Scientist: The target is a DUF5611 domain-containing protein: MQEYPVKRTHIKVLPENITAKITEHFGAAPVEKDGWFTISYGALESMQVKLGDAKKSIIIATVSKQGIEDEQVILDTNKRFRRYLDDVTGYSTKERVKKAKSVE

The starting binder is a nanobody: EVQLVESGGRLVRTGGSLRLSCAASGFGIDDYAMGWFRQAPGKEREVVAAIVVLLAIPTHASFVKGRFTISRDNAKNTVYLQMNSLKPEDTAVYYCAANETGRLKREEDFDYWGQGTQVTVSS

In silico complex, binder last:
């Protein structure tokens, strides 16, 4: 599981965007159970997302499919996942890299 | 500054095992593809294994499949190459590399490179 901090400007809209952006970037309707929103897409057998306890982050748990031979499936899935993260958190990939270092 | 530092390369006997480490700084590995390449004397540098860190999807070259395993430790911002059943033909300088696109196969797709660590497998 990985926790991703959400930029202050995106916290107010986070409860809506956590799922709305799943539909936007993956084209899939998430299934909700116990606060987790779950989809399957591409190289991901499952992606489960929930709000962090302080509602200032998201928590993501993933299970990847095995035996994927088509690199384009992997690249497409990775690109959509990164776009989802950028859009929901309000941080770019570079900004998330800096945040990960500060947590250490 | 983005930096990749390999370690763990040494002399080992045929059939032996070795674990290489690549510590990343200046970026978090979660958003990258990380790879291990090797270059034997007089040969082109070739991919050994790579991983899409965010998705935890590894790939391995066919010539090392079953013997070498790429893995990651996000808490240490580090990737590893576990090398088992080593052969003299595995003797090379091993390089860690990274790219933001998630590509796994071609040297030209990797933007950041370490200095390399020497692995020598004796008969």
């Amino acid at each position: 599981m990985q926790e991703y901090p959400v930029k202050r400007t995106h916290i107010k809209v986070l409860p809506e965007n956590i799922t709305a952006k799943i539909t936007e970037h993956f084209g899939a309707a998430p299934v909700e159970k116990d606060g987790w929103f779950t989809i399957s897409y591409g190289a991901l057998e499952s992606m489960q997302v929930k709000l962090g306890d302080a509602k200032k982050s998201i928590i993501i748990a993933t299970v990847s499919k095995q035996g994927i031979e088509d690199e384009q499936v992997i690249l497409d899935t990775n690109k959509r996942f990164r776009r989802y993260l950028d859009d929901v958190t309000g941080y770019s990939t570079k900004e998330r890299v800096k945040k990960a270092k500060s947590v250490e | 500054e983005v930096q990749l530092v390999e370690s763990g390369g040494r002399l080992v006997r045929t059939g032996g095992s070795l674990r290489l480490s690549c510590a990343a700084s200046g970026f978090g590995i979660d958003d990258y593809a990380m790879g291990w390449f090797r270059q034997a004397p007089g040969k082109e540098r070739e991919v050994v294994a790579a991983i899409v860190v965010l998705l935890a999807i590894p790939t391995h070259a066919s010539f090392v499949k079953g013997r070498f395993t790429i893995s990651r430790d996000n808490a240490k911002n580090t990737v590893y190459l576990q090398m088992n059943s080593l052969k003299p033909e595995d003797t090379a300088v091993y390089y860690c590399a990274a790219n933001e696109t998630g590509r796994l196969k071609r040297e030209e797709d990797f933007d950041y490179w370490g200095q390399g660590t020497q692995v020598t497998v004796s008969s």

Where do they meet?

Colleague: Mainly along the target's helices. Numbering each chain sequentially, with no antibody scheme, the binder's CDR2 loop covers target Leu44, Ile74, Asn78 and Phe81. CDR3 reaches target Glu71 and Leu75, and CDR1 lies against target Thr93. Structures and binding changes alike are computed, not measured, and reflect how a prediction model rates each variant's interface.

Scientist: What happens on changing binder aspartate 31 to asparagine and leucine 54 to glutamine?

Colleague: Asp31 in CDR1 touches target Thr93, and Leu54 in CDR2 rests against target Phe81, Arg82 and Leu85. The mutant is a far better predicted binder and becomes the working design. Asn31 hydrogen-bonds to target Arg82 through its own backbone, bonds to Thr93's backbone and touches Val97. Gln54 stays against target Phe81 and hydrogen-bonds to Tyr4. Both amides seem to find polar partners, though this mutant cannot apportion the credit.

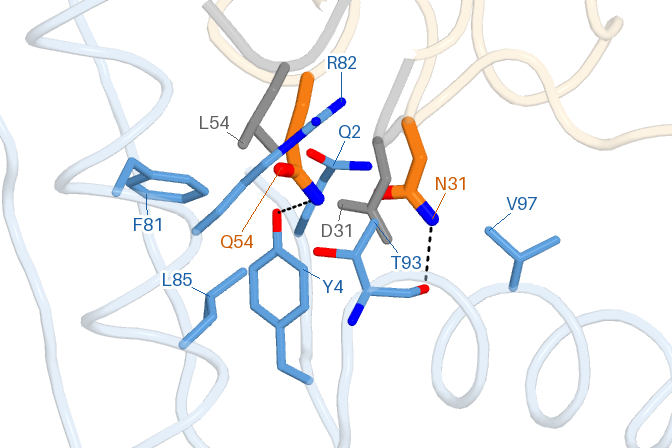
Aspartate 31 to asparagine and leucine 54 to glutamine, old side chains gray and new orange, with target Tyr4, Phe81, Arg82 and Thr93 in blue. These views use one predicted model apiece and draw its polar contacts as dashes; the text counts only contacts that most of the models share.

Scientist: And binder glycine 28 to threonine?

Colleague: Gly28 in CDR1 only grazes target Lys101. Predicted binding is about the same, so glycine stays. Threonine lies against target Val97 and Lys101, but that extra contact apparently adds little.

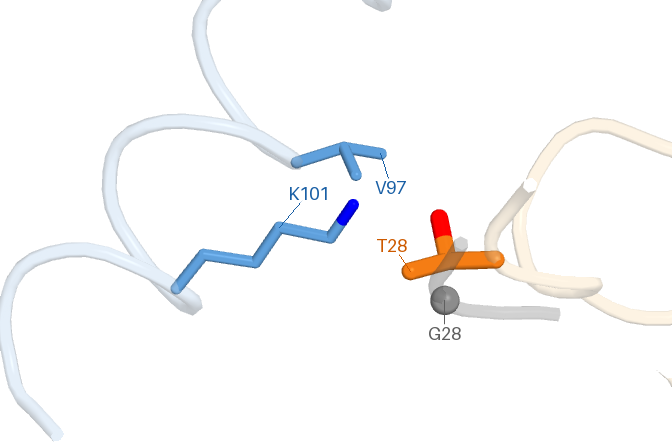
Glycine 28 to threonine, with target Val97 and Lys101.

Scientist: What about binder arginine 103 to asparagine?

Colleague: Arg103 in CDR3 leans on target Leu75. Predicted binding is much weaker, and arginine is kept. Asn103 hydrogen-bonds to target Glu71 instead, while binder Asn31 loses its bond to target Thr93 and its contact with Val97. The short amide may be unable to cover the leucine as a long side chain does, letting the binder shift.

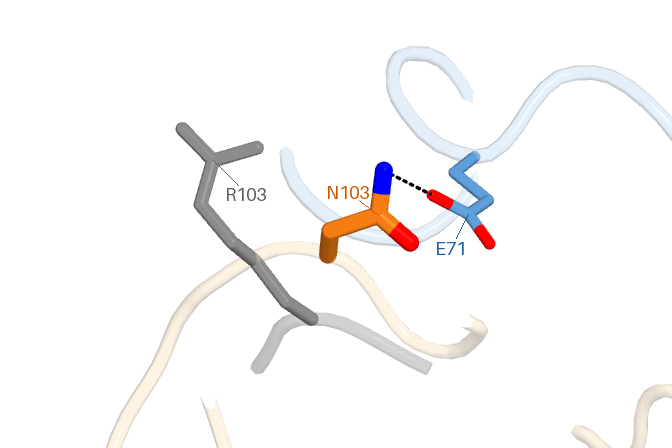
Arginine 103 to asparagine near target Glu71, with the old binder overlaid on the new pose.

Scientist: How does binder valine 52 to isoleucine fare?

Colleague: Val52 in CDR2 touches target Asn78. The mutation is predicted to improve binding and joins the working design. Isoleucine also reaches target Ile74, so its extra carbon probably fills hydrophobic space. Binder Leu55 gains a backbone hydrogen bond to target Thr62, although binder Asn31 lets go of target Thr93.

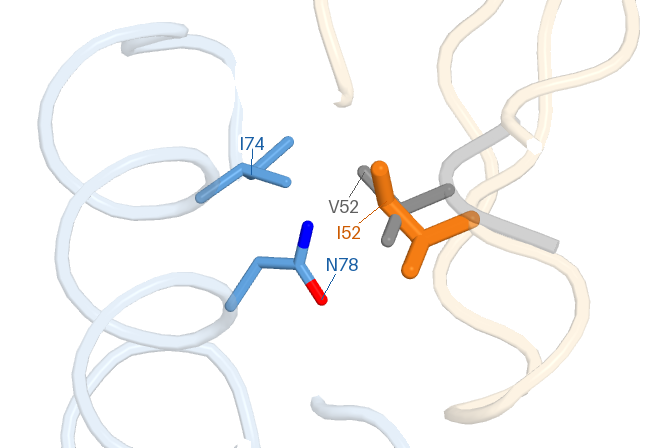
Valine 52 to isoleucine, with target Ile74 and Asn78.

Scientist: What of binder glutamate 100 to tyrosine with arginine 103 to lysine?

Colleague: Glu100 in CDR3 forms a salt bridge with target Lys101, touches Val97 and bonds through its backbone to Arg82. Binder Arg103 sits on target Leu75. The mutant ranks about level, and neither mutation is adopted. Tyrosine trades the salt bridge for contact with target Thr93, while lysine only brushes Leu75. Both may be tolerated, or their effects may cancel.

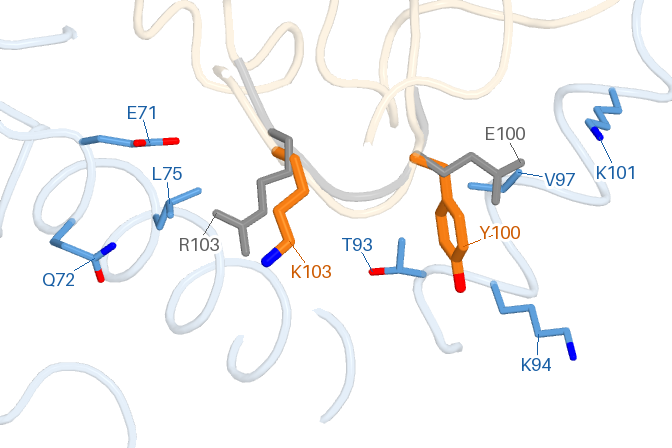
Glutamate 100 to tyrosine and arginine 103 to lysine, with target Leu75, Thr93, Val97 and Lys101.

Scientist: And binder leucine 55 to tyrosine?

Colleague: Leu55 in CDR2 nestles among target Leu44, Asn78 and Phe81, its backbone bonded to Thr62. The mutant is a far poorer predicted binder and is dropped. It cannot be placed reliably on the target, so its contacts are unknown. The bulky ring and hydroxyl plausibly do not fit where leucine does.

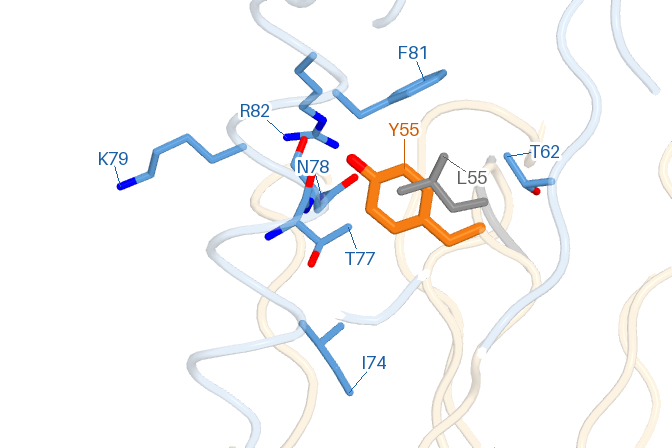
Leucine 55 to tyrosine, overlaid on the earlier pose, with target Thr62, Asn78 and Phe81.

Scientist: What does binder isoleucine 57 to histidine do?

Colleague: Ile57 in CDR2 contacts target Ala43, Leu44, Ser64 and Ile74. The mutant ranks far lower, so isoleucine stays. Histidine hydrogen-bonds to target Ser64 and the backbones of Ala43 and Ile68, but loses Leu44. Those bonds may not repay the cost of burying a polar ring in a largely hydrophobic spot.

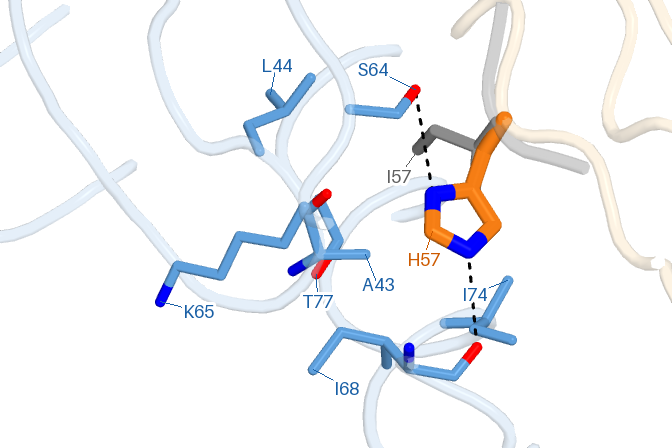
Isoleucine 57 to histidine, with target Ala43, Leu44, Ser64, Ile68 and Ile74.

Scientist: And binder isoleucine 57 to glycine?

Colleague: This removes the side chain lying on that same patch. Predicted binding is far weaker, and the mutation is discarded. No dependable arrangement of the complex emerges. Together with histidine, this suggests that the position needs nonpolar bulk.

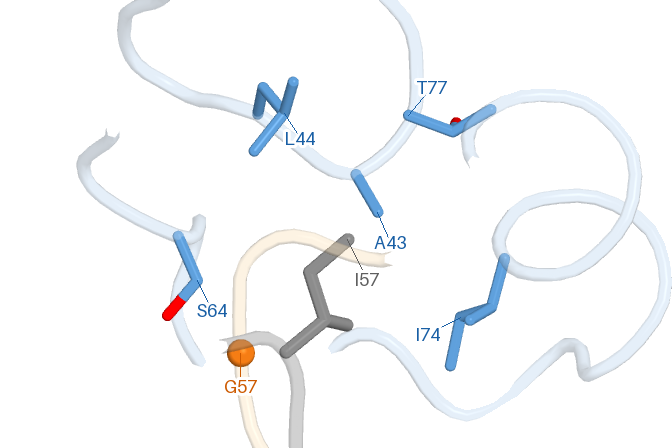
Isoleucine 57 to glycine, overlaid on the earlier pose, with target Ala43, Leu44, Ser64 and Ile74.

Scientist: What about changing binder glutamine 54 to leucine, the starting residue?

Colleague: Gln54 hydrogen-bonds to target Tyr4 and touches Phe81. The reversal is predicted to impair binding greatly, so glutamine remains. Leucine touches both rings but cannot make that bond, and binder Leu55 loses its bond to target Thr62. This isolates position 54 and suggests that a polar partner for the tyrosine hydroxyl matters.

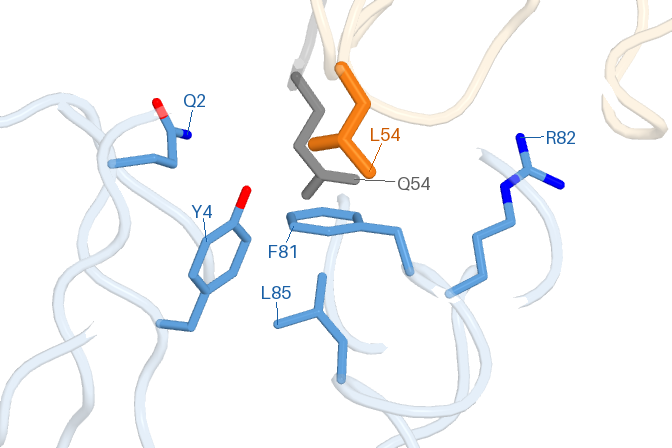
Glutamine 54 to leucine, with target Tyr4 and Phe81.

Scientist: How about binder threonine 101 to asparagine?

Colleague: Thr101 in CDR3 skims target Asn78 and Arg82. Predicted binding is essentially unchanged, and threonine stays. Asparagine makes similarly faint contact with target Leu75 and Arg82, so neither side chain seems to contribute much.

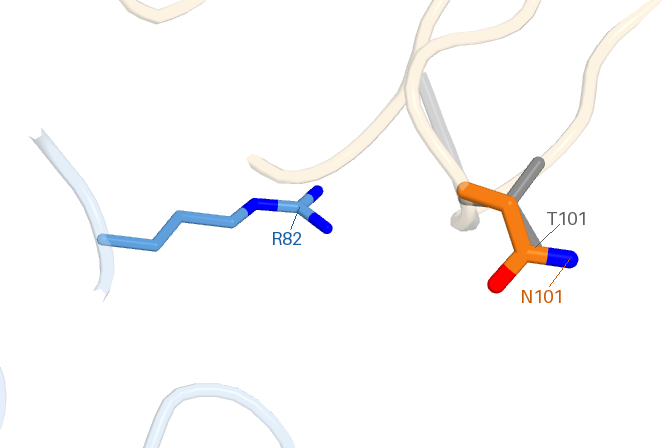
Threonine 101 to asparagine, with target Arg82.

Scientist: And binder aspartate 30 to asparagine?

Colleague: Asp30 in CDR1 hardly reaches target Gln2. Predicted binding is stronger, and this mutant becomes the working design. Asn30 hydrogen-bonds to that glutamine. An amide can both donate and accept hydrogen bonds, which may suit this neutral partner better than a carboxylate does.

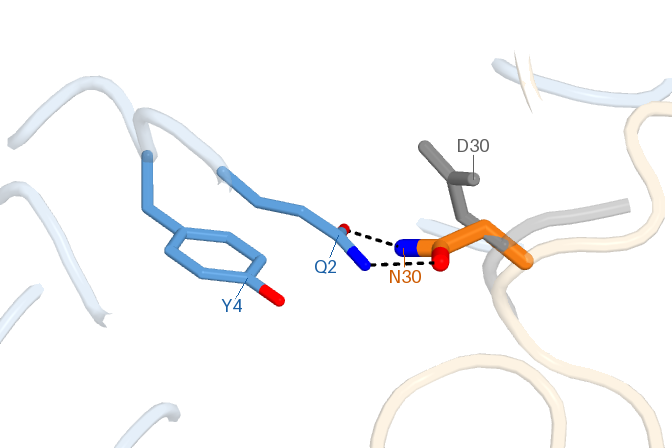
Aspartate 30 to asparagine, with target Gln2 and Tyr4.

Scientist: What if binder glycine 28 to threonine and threonine 101 to asparagine come together?

Colleague: Gly28 now shares a backbone hydrogen bond with target Ala100, and Thr101 grazes target Arg82. The mutant ranks about the same and is not adopted. Thr28 rests on target Ala100 without that bond, Asn101 stays peripheral, and binder Asn31 picks up target Arg96. As when made separately, these mutations rearrange contacts without evident benefit.

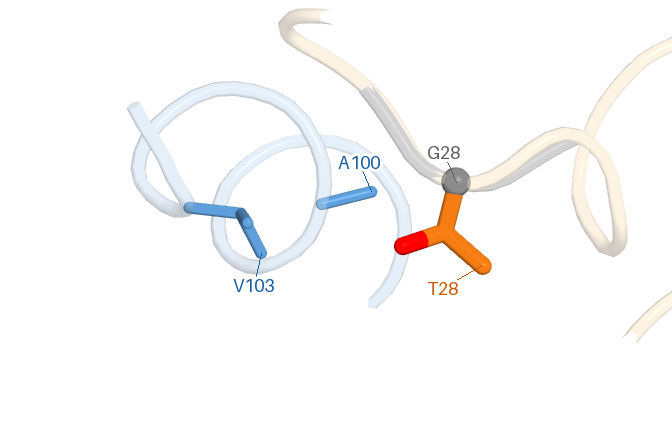
Glycine 28 to threonine, with target Ala100 and Val103.

Scientist: What about binder glycine 102 to asparagine with lysine 105 to leucine?

Colleague: In CDR3, Gly102 lightly brushes target Leu75 and Asn78, and Lys105 lies against target Glu71. The mutant is a poorer predicted binder and is set aside. Asn102 makes only glancing contacts, and Leu105 still touches the glutamate. Losing the positive charge or glycine's flexibility could be responsible, but the two are not separated here.

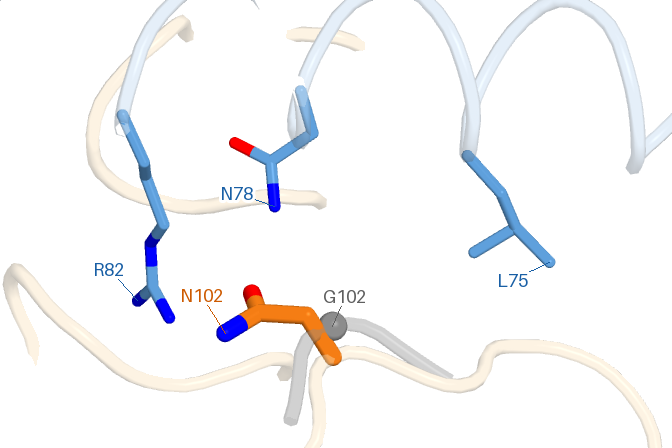
Glycine 102 to asparagine, with target Leu75, Asn78 and Arg82.

Scientist: And binder lysine 105 to arginine?

Colleague: Lys105 again starts beside target Glu71. Predicted binding holds roughly steady, so lysine stays. Arginine keeps that contact and hydrogen-bonds to the backbone of target Glu69. The shared positive charge probably matters more than the added bond.

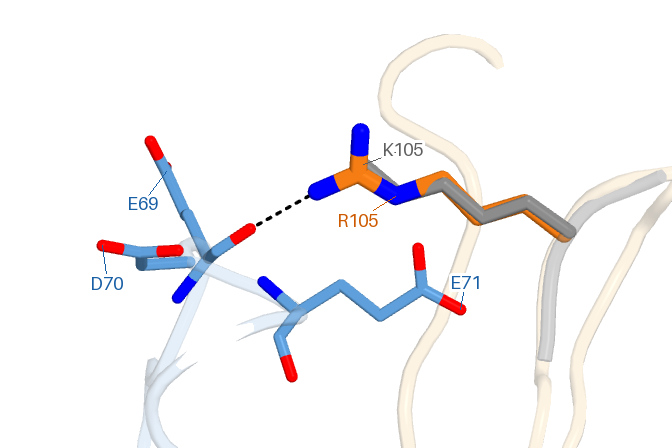
Lysine 105 to arginine, with target Glu69, Asp70 and Glu71.

Scientist: How do binder tyrosine 32 to valine and glycine 102 to valine fare together?

Colleague: Tyr32 in CDR1 rests on target Val97, while Gly102 skims target Leu75 and Asn78. The mutant ranks lower and is not kept. Val32 has no consistent target contact, and Val102 remains marginal. Binder Glu100 loses its bond to target Arg82, and binder Arg103 leaves target Leu75. The missing ring, a distorted CDR3 or both may explain it.

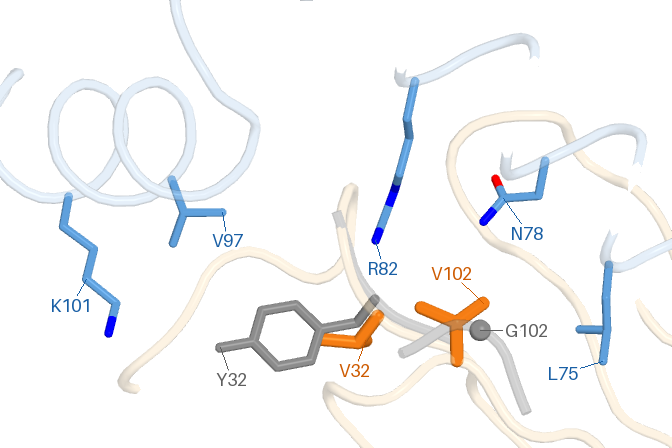
Tyrosine 32 to valine and glycine 102 to valine, with target Leu75, Asn78, Arg82 and Val97.

Scientist: What does binder lysine 105 to aspartate do?

Colleague: The lysine's neighbor is still target Glu71. Predicted binding is much weaker, so lysine is retained. Aspartate puts a negative charge near that glutamate, and binder Ile52 and Leu104 lose target Ile74, while binder Arg103 loses target Leu75. Repulsion probably unsettles the nearby packing, consistent with arginine being tolerated and the leucine-containing mutant ranking lower.

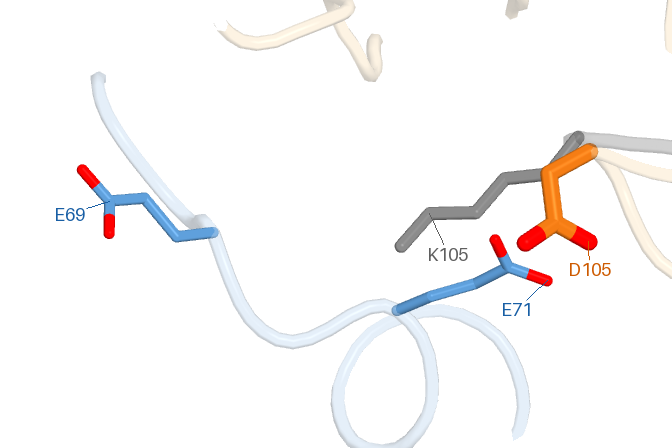
Lysine 105 to aspartate, with target Glu69 and Glu71.

Scientist: Which design is best overall?

Colleague: The one carrying aspartate 30 to asparagine, aspartate 31 to asparagine, valine 52 to isoleucine and leucine 54 to glutamine. It is a far better predicted binder than the start, with a confidently modelled interface.

Its sequence is: EVQLVESGGRLVRTGGSLRLSCAASGFGINNYAMGWFRQAPGKEREVVAAIIVQLAIPTHASFVKGRFTISRDNAKNTVYLQMNSLKPEDTAVYYCAANETGRLKREEDFDYWGQGTQVTVSS

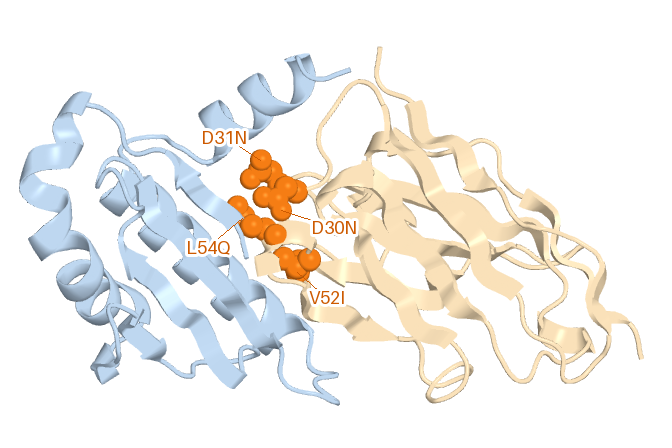
The final complex, target pale blue and binder pale orange, with side chains that differ from the start as orange spheres.

Scientist: So what does this target want from a binder?

Colleague: The predictions favor a closely fitting aliphatic core in CDR2: Ile52 against target Ile74 and Asn78, Leu55 against target Phe81, and Ile57 over target Ala43, Leu44 and Ile74. Beside it they favor amides, with Gln54 bonding to target Tyr4 and Asn30 to target Gln2. Binder Asn31 also contacts the target, though its own contribution is never isolated. In CDR3 they favor long, positive side chains at 103, by target Leu75, and at 105, by target Glu71.

The mutations tried at binder positions 28 and 101 make little predicted difference. Keeping binder Tyr32 and Gly102 looks prudent, although that evidence comes only from paired mutations. The predictions weigh most heavily against leucine at 54, tyrosine at 55, histidine or glycine at 57, asparagine at 103 and a negative charge at 105.